# Fitting a nanobody to a helical site on a DUF4939 protein

How can a binder cover a surface that mixes greasy side chains, small polar residues and charges of both signs? Burying hydrocarbon is usually favorable, but taking water away from a polar group has a cost unless that group finds a new partner. A largely helical site on the DUF4939 domain-containing protein of Puccinia striiformis f. sp. tritici poses this problem for a 112-residue nanobody.

Target sequence: MSKSELQKQFEDLMKVTTEERALRQQAEADRQVAEAGRKIAEAKLAEITDDSDGIKLALPDQFDGTRGDKAEVYTSQVGLYMAANRKKFCTDRLKVIFCISNLTGPANIWAQPYSRLLLAEQEVKFDEFFAAFRGMYFDTEKML

Starting nanobody: EVQLVESGGGLVQAGGSLRLSCVASGIDVEKSFLAWYRQPPGNERDWVATIWRELIDYADSVKGRFTVSRDNAKNTLYLQMNSLEPEDTATYYCWDLYKDIWGQGTLVTVSS

Co-folded model of the target and the binder:
Amino acid sequence: MSKSELQKQFEDLMKVTTEERALRQQAEADRQVAEAGRKIAEAKLAEITDDSDGIKLALPDQFDGTRGDKAEVYTSQVGLYMAANRKKFCTDRLKVIFCISNLTGPANIWAQPYSRLLLAEQEVKFDEFFAAFRGMYFDTEKML
Amino acid sequence: EVQLVESGGGLVQAGGSLRLSCVASGIDVEKSFLAWYRQPPGNERDWVATIWRELIDYADSVKGRFTVSRDNAKNTLYLQMNSLEPEDTATYYCWDLYKDIWGQGTLVTVSS
Repeated sequence: MSKSELQKQFEDLMKVTTEERALRQQAEADRQVAEAGRKIAEAKLAEITDDSDGIKLALPDQFDGTRGDKAEVYTSQVGLYMAANRKKFCTDRLKVIFCISNLTGPANIWAQPYSRLLLAEQEVKFDEFFAAFRGMYFDTEKML
Repeated sequence: EVQLVESGGGLVQAGGSLRLSCVASGIDVEKSFLAWYRQPPGNERDWVATIWRELIDYADSVKGRFTVSRDNAKNTLYLQMNSLEPEDTATYYCWDLYKDIWGQGTLVTVSS
């Protein structure tokens, strides 16, 4: 093996190592962005649920992804809270943040693609989010 | 195109009754989360009531006097207002949560 061939093999190895390191850094950055978005949603929830200016209502029960009646109770509770405190929910972003902040377990996992969009400051339409939620968690028979 | 159109407002003496209507198009009132609001002259728009399926909630100030109902065949939401007081004077609006759409409002004036 010539000196030129050894030098090329070393340069190729260093390139692969640098590319792997960049991919790991990108994955870590993506994870940190998702975590920051969750923290922003939690802080915004605390601000939205501060009742110093609004009608005092209990926060919605947490929804874990049980289809049917519990999904409809969740819908009633989040809708009532947003309606009674409409000024605090002036954007689709805030409405979707509030909905996601009241999801747990499998339902929160289902909502993670929307959480990533919110963190990336991309548009999430409330009507589209909630249509997807109803499609996932409402009983088909009651939707007819 | 989604549209909400309120009607039935007018002048009524204290103690009287009125029924407001909100006719919807482009949405199905049976499947929608709907609300009534009111805006007293010179004041902000206040929540009055919500309806979602069979679940109806009222603001404390109107509970027992106001009744929300709907007619799914006519795609219409109603607000029955009884025992009206001068403090009920406002422009009344219906609202759809999902589309964030308002009607034009209907004026209710309650005189003593």

All structures and binding outcomes here are computational predictions, and none comes from an assay. Residues are numbered sequentially along each chain, without an antibody numbering scheme. Each candidate is made from the parent, meaning the best design so far, and compared with it. CDR1, CDR2 and CDR3 are the binder's variable loops.

## 1. Y98A

Q: Characterize the predicted binding outcome of Y98A.

A: Predicted binding is greatly impaired, so the starting design remains the parent. The binder's Tyr98, in CDR3, lies against the target's Phe126, Phe130 and Arg134. Alanine removes the ring, and the candidate cannot be placed reliably on the target. A methyl group is probably too small to cover this aromatic patch.

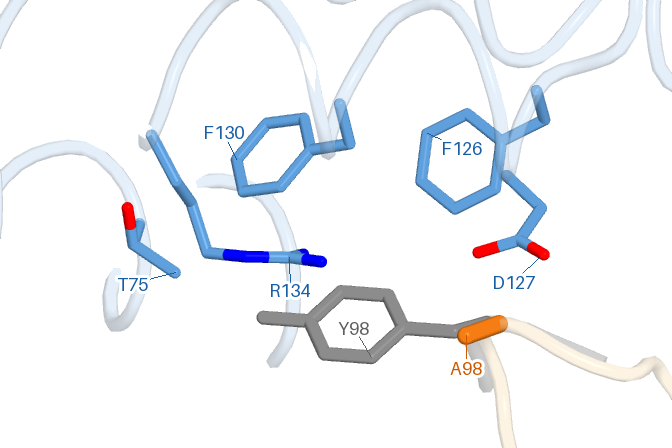
Y98A laid onto the parent's pose, with the old side chain gray, the new one orange, and target residues including Phe126, Phe130 and Arg134 blue. Dashes in these pictures mark polar contacts in a single prediction; a bond that most other predictions lack is treated as absent in the text.

## 2. D57Y/Y98F

Q: Is D57Y/Y98F likely to make the binder stickier toward the target?

A: Yes, it is predicted to be far stickier, and it becomes the parent. In CDR2, Tyr57 meets the target's Leu80, as aspartate did. Phe98 keeps tyrosine's partners, and the binder's Trp52 gains a hydrogen bond to the target's Glu72. A neutral ring may suit leucine better than a carboxylate does, and position 98 apparently manages without a hydroxyl. Because the mutations arrive together, neither can claim the gain.

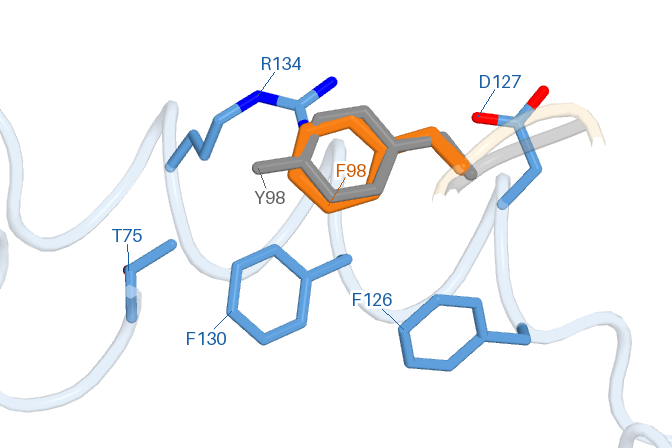
Y98F beside the target's Phe126, Phe130 and Arg134.

## 3. Y57F/L97G

Q: True or false: Y57F/L97G is predicted to weaken binding.

A: True, predicted binding is far weaker, and the parent stays. Position 57 loses its hydroxyl, while CDR3 loses the Leu97 side chain that touched the target's Met82 and Phe126. No dependable bound arrangement emerges. Glycine may both uncover that hydrophobic surface and loosen the loop, but this pair cannot separate the two mutations' effects.

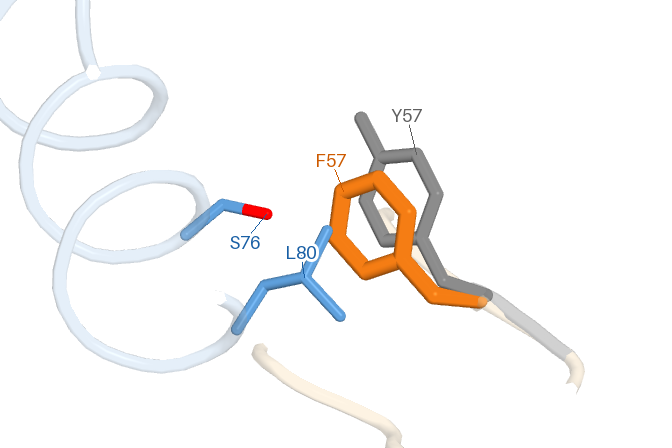
Y57F laid onto the parent's pose near the target's Ser76 and Leu80.

## 4. F98V/K99L

Q: Is the F98V/K99L version expected to bind better than the parent?

A: No, it is a much poorer binder in the prediction and is dropped. In the parent's CDR3, Phe98 covers the target's aromatic patch and Lys99 forms a salt bridge with the target's Asp127. Valine has less reach than a ring, and leucine has no charge. Either loss could explain why the candidate finds no convincing position on the target.

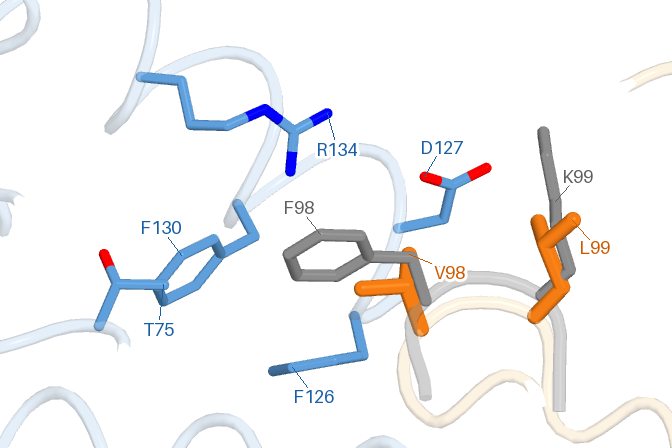
F98V/K99L overlaid on the parent's pose by the target's Phe126, Asp127 and Phe130.

## 5. W52K/L97R

Q: What is the predicted binding outcome of W52K/L97R?

A: Computed binding is severely impaired, and the parent is kept. The binder's Trp52, in CDR2, rests on the target's Thr75, Ser76 and Phe138 and hydrogen bonds to Glu72. Leu97 supplies hydrophobic contact from CDR3. Both become flexible, positively charged residues, which are plausibly costly to bury here. The modelled complex is too uncertain to show which matters more.

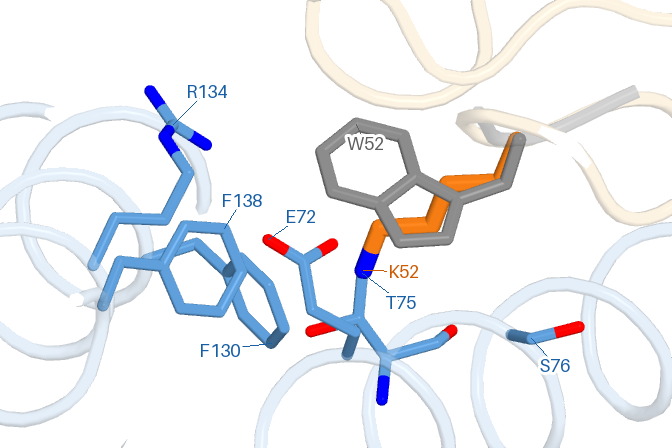
W52K laid onto the parent's pose among the target's Glu72, Thr75, Ser76 and Phe138.

## 6. L55A

Q: Is L55A likely to make the binder stickier?

A: No, predicted binding is about the same, and the parent keeps leucine. Leu55, in CDR2, leans on the target's Ser76, which alanine only grazes. The binder's Phe33 also loses contact with that serine. These contacts seem to be worth little, perhaps because serine offers so little hydrophobic surface.

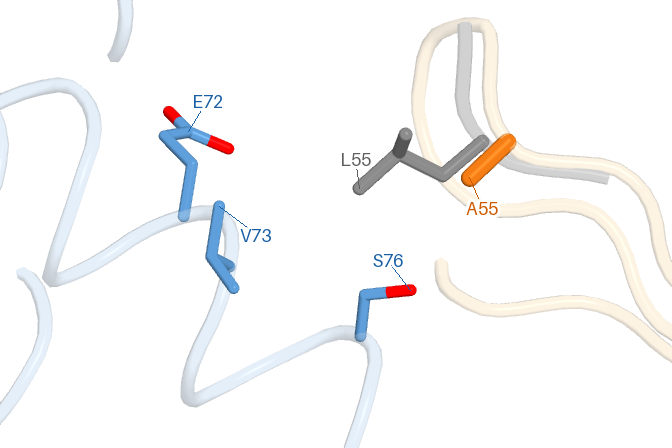
L55A next to the target's Glu72, Val73 and Ser76.

## 7. Y57F

Q: True or false: Y57F alone gives a weaker predicted binder.

A: True, it is predicted to be weaker, so Tyr57 stays. Phenylalanine still touches the target's Leu80, but contacts shift elsewhere. The binder's Lys99 loses its salt bridge, Trp52 loses a hydrogen bond to the target's backbone, and Asp100 approaches the like-charged Asp92 of the target. Binder residues Leu97 and Phe98 gain some packing. The hydroxyl appears useful, although its local contacts do not show why.

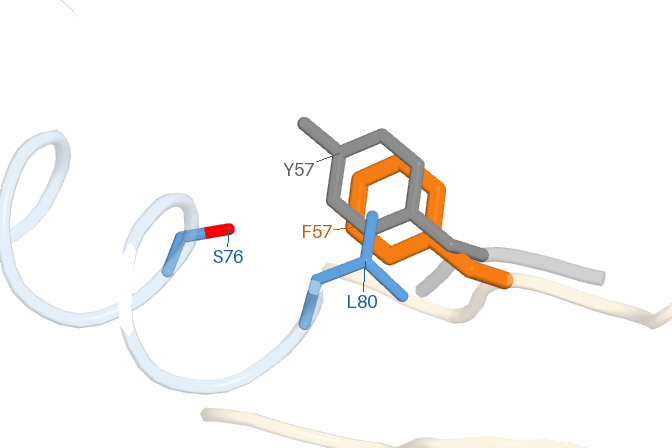
Y57F beside the target's Ser76 and Leu80.

## 8. Y57V

Q: Does Y57V make a better predicted binder than the parent?

A: No, it is predicted to be far poorer and is set aside. Valine might seem a natural partner for the target's Leu80, yet no trustworthy complex results. Hydrophobicity alone apparently does not satisfy position 57. Valine lacks tyrosine's polar group, and its branching next to the backbone may add a further penalty.

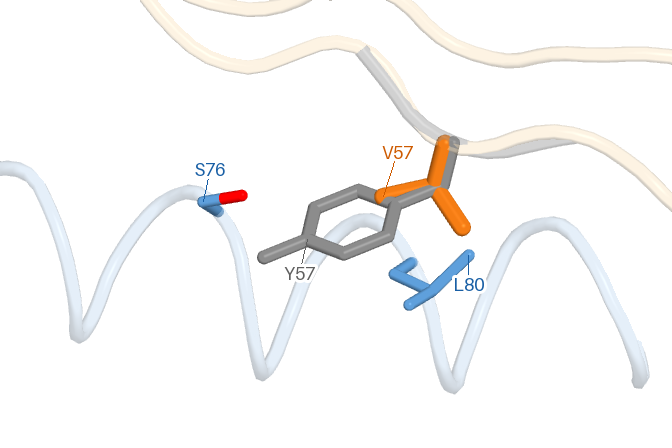
Y57V overlaid on the parent's pose near the target's Ser76 and Leu80.

## 9. F33V

Q: Characterize the effect of F33V on predicted binding.

A: Predicted binding is heavily impaired, and the parent stands. The binder's Phe33, in CDR1, lies over the target's Ser76 and Gly79. Glycine leaves a shallow spot on a helix that a flat ring can cover. Valine probably cannot reach it, though the candidate's placement is too doubtful to confirm this.

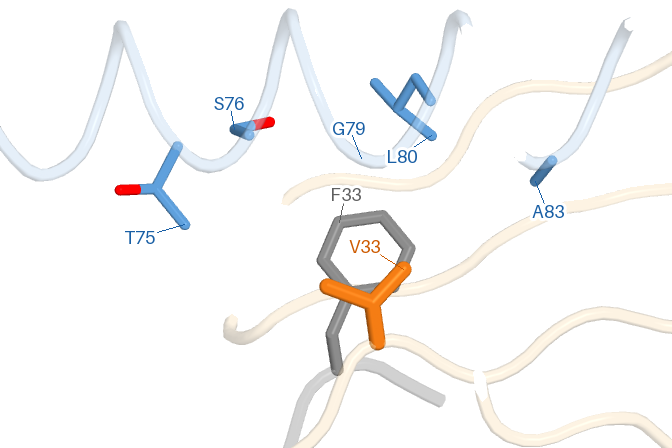
F33V facing the target's Ser76, Gly79 and Leu80.

## 10. L55F

Q: Is L55F likely to tighten the binder's hold on the target?

A: Yes, a tighter hold is predicted, and this candidate becomes the parent. Where leucine met only the target's Ser76, Phe55 also reaches Glu72 and Val73. The binder's Leu97 gains contact with the target's Gly79. The broader packing seems to outweigh several costs in the binder: Trp52 loses its hydrogen bonds, Phe33 leaves the target's Ser76, and Glu54 comes near the target's similarly negative Glu72.

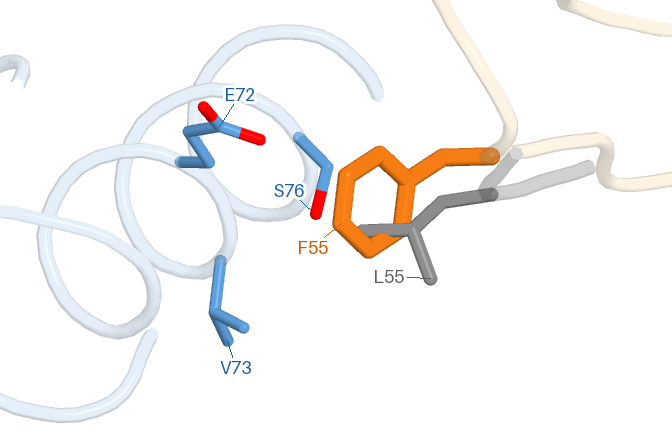
L55F alongside the target's Glu72, Val73 and Ser76.

## 11. F33W

Q: True or false: F33W is expected to weaken binding.

A: True, computed binding weakens, and Phe33 is retained. The parent's ring touches only the target's Gly79, whereas tryptophan adds Thr75, Ser76 and Leu80. The binder's Tyr57 gains a hydrogen bond to the target's Ser76, but Leu97 loses its contact with that glycine. The larger ring may crowd its neighbors, so extra contacts need not mean a better fit.

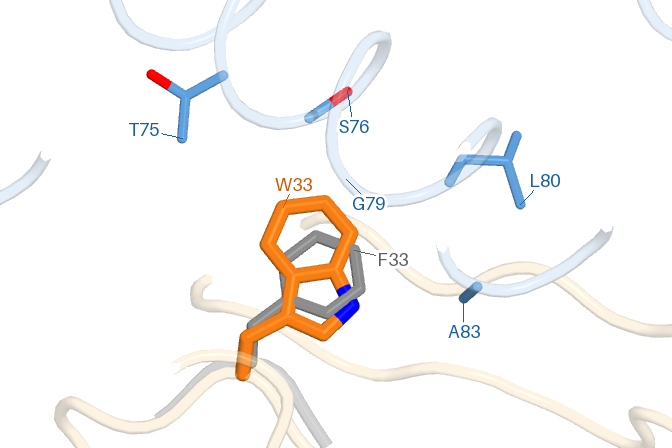
F33W with the target's Thr75, Ser76, Gly79 and Leu80.

## 12. F33K/Y57A

Q: Is the F33K/Y57A version predicted to outdo the parent?

A: No, it is predicted to bind far more poorly and is discarded. The binder gives up the rings that met the target's Gly79 and Leu80, and no clear binding mode remains. Lysine would bring a charge to an uncharged stretch of helix, which is a plausible penalty, but alanine's share of the loss is unknown.

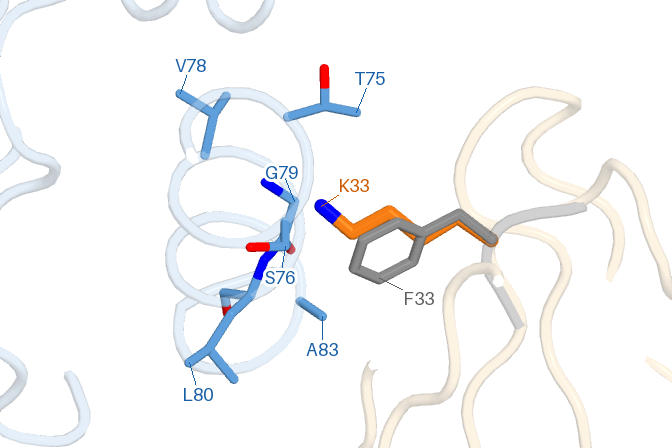
F33K laid onto the parent's pose by the target's Ser76, Gly79 and Leu80.

## 13. W52T/F55I

Q: Describe the predicted binding outcome of W52T/F55I.

A: Modelled binding is greatly impaired, leaving the parent in place. Together, the two CDR2 rings cover the target's Glu72, Val73, Thr75, Ser76 and Phe138. With threonine and isoleucine, the candidate has no reliable docking position. These smaller, branched residues probably cannot span that surface, although neither is tested alone.

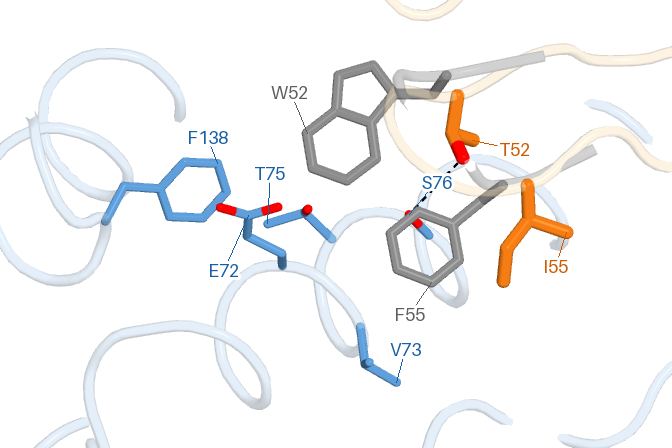
W52T/F55I near the target's Glu72, Val73, Ser76 and Phe138.

## 14. F55Y

Q: Is F55Y likely to make the binder stickier?

A: No, predicted binding is essentially unchanged, and Phe55 stays. Tyrosine keeps contact with the target's Glu72 and Ser76 but loses Val73. Meanwhile, the binder's Arg53 settles against Glu72 and hydrogen bonds to the backbone of the target's Lys142. The ring seems to be the useful feature, with the hydroxyl merely tolerated.

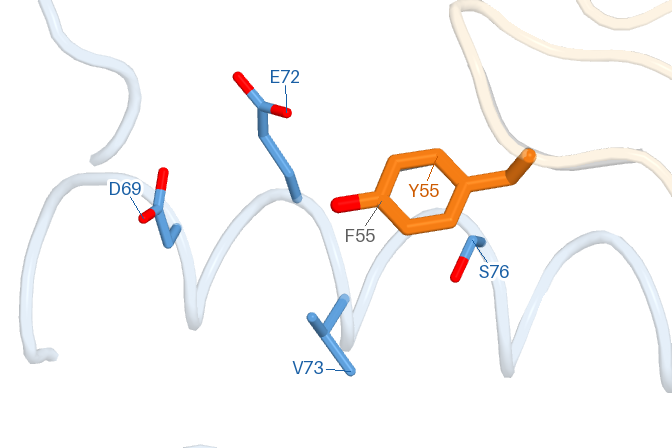
F55Y beside the target's Asp69, Glu72, Val73 and Ser76.

## 15. F33N/E54Y

Q: True or false: F33N/E54Y makes a weaker predicted binder.

A: True, it is predicted to be much weaker, and neither mutation is kept. E54Y removes a CDR2 charge near the target's Glu72, which could ease repulsion. F33N replaces the ring over the target's Gly79 with a small polar amide. The resulting complex is uncertain. F33V suggests that losing the ring could be enough, but the effect of E54Y remains unresolved.

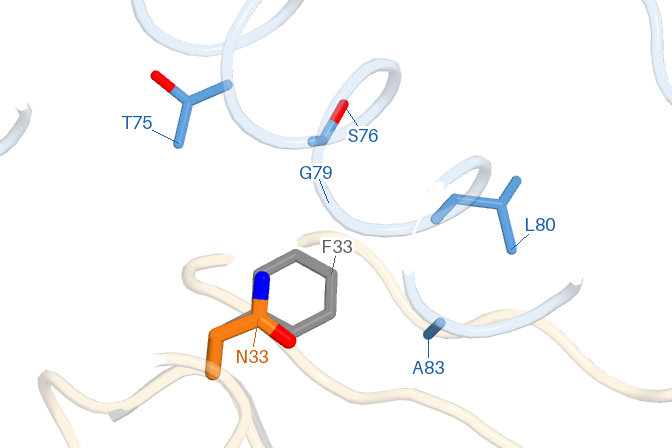
F33N overlaid on the parent's pose near the target's Ser76, Gly79 and Leu80.

## 16. Y57S

Q: Is the Y57S version expected to bind better than the parent?

A: No, the two are predicted to be on par, and Tyr57 is kept. Serine still contacts the target's Leu80, so the ring appears dispensable in this parent. Serine and tyrosine share a hydroxyl that phenylalanine and valine lack. Polarity may therefore matter more than size, although those nonpolar replacements were made in an earlier parent.

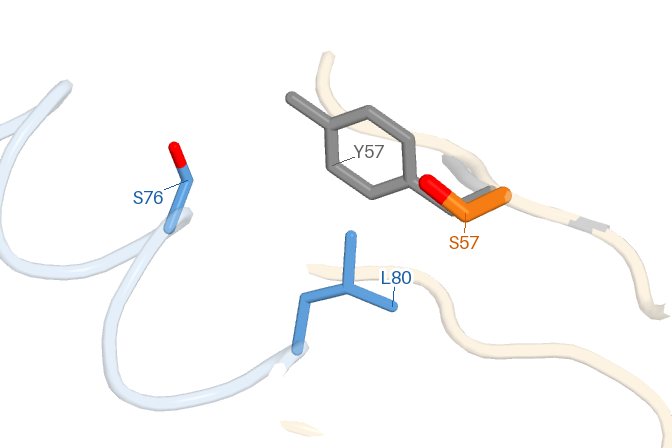
Y57S next to the target's Ser76 and Leu80.

## 17. W52G

Q: Characterize the predicted binding outcome of W52G.

A: Predicted binding is severely impaired, and the parent is unchanged. Glycine removes the indole that lay against the target's Glu72, Thr75, Ser76 and Phe138, and no credible complex is found. This single mutation isolates the importance of Trp52. Lost packing is the likely cause, perhaps compounded by a more flexible CDR2.

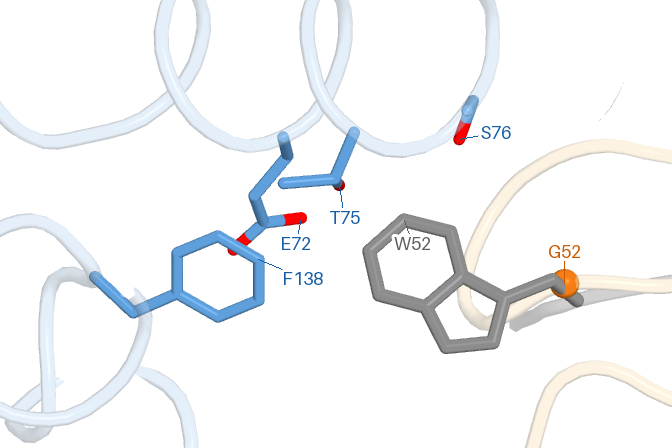
W52G among the target's Glu72, Thr75, Ser76 and Phe138.

## What this target wants from a binder

The best design is candidate 10, which carries L55F/D57Y/Y98F and is predicted to bind far better than the start.

Final sequence: EVQLVESGGGLVQAGGSLRLSCVASGIDVEKSFLAWYRQPPGNERDWVATIWREFIYYADSVKGRFTVSRDNAKNTLYLQMNSLEPEDTATYYCWDLFKDIWGQGTLVTVSS

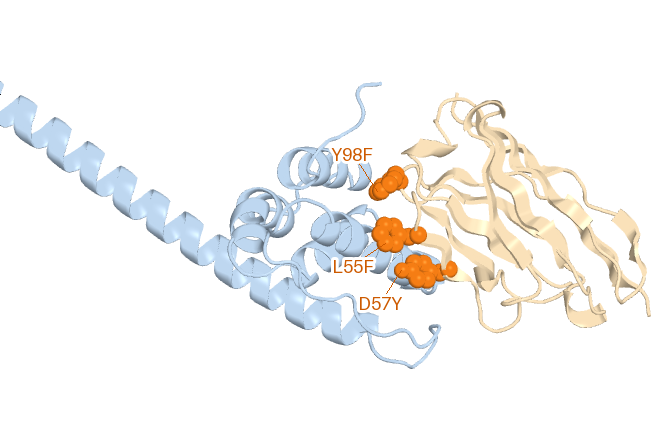
The final complex, with the target pale blue, the binder pale orange and the side chains of L55F/D57Y/Y98F as orange spheres.

The predictions favor well-sized rings in all three binder loops. Phe33 suits the target's Gly79 better than valine or tryptophan does, and Trp52 spans the surface from the target's Glu72 to Phe138. Phenylalanine or tyrosine at position 55 extends that coverage, while either ring at 98 meets the target's Phe126 and Phe130. Position 57 seems instead to prefer a hydroxyl-bearing residue, tyrosine or serine.

The modelled interface also includes hydrophobic packing by the binder's Leu97 and salt bridges from Arg53 and Lys99 to the target's Glu72 and Asp127, respectively. The binder's Trp95 and framework residues Tyr37, Glu44, Trp47 and Trp102 engage the target's helix from Leu80 to Lys87. None of these is mutated alone, so keeping them is prudent, though their individual worth is unknown.

The predictions argue against removing the rings at 33, 52 or 98, enlarging Phe33, and placing phenylalanine or valine at 57. Positive charges at 33, 52 and 97 also look unpromising, although that evidence comes only from paired mutations.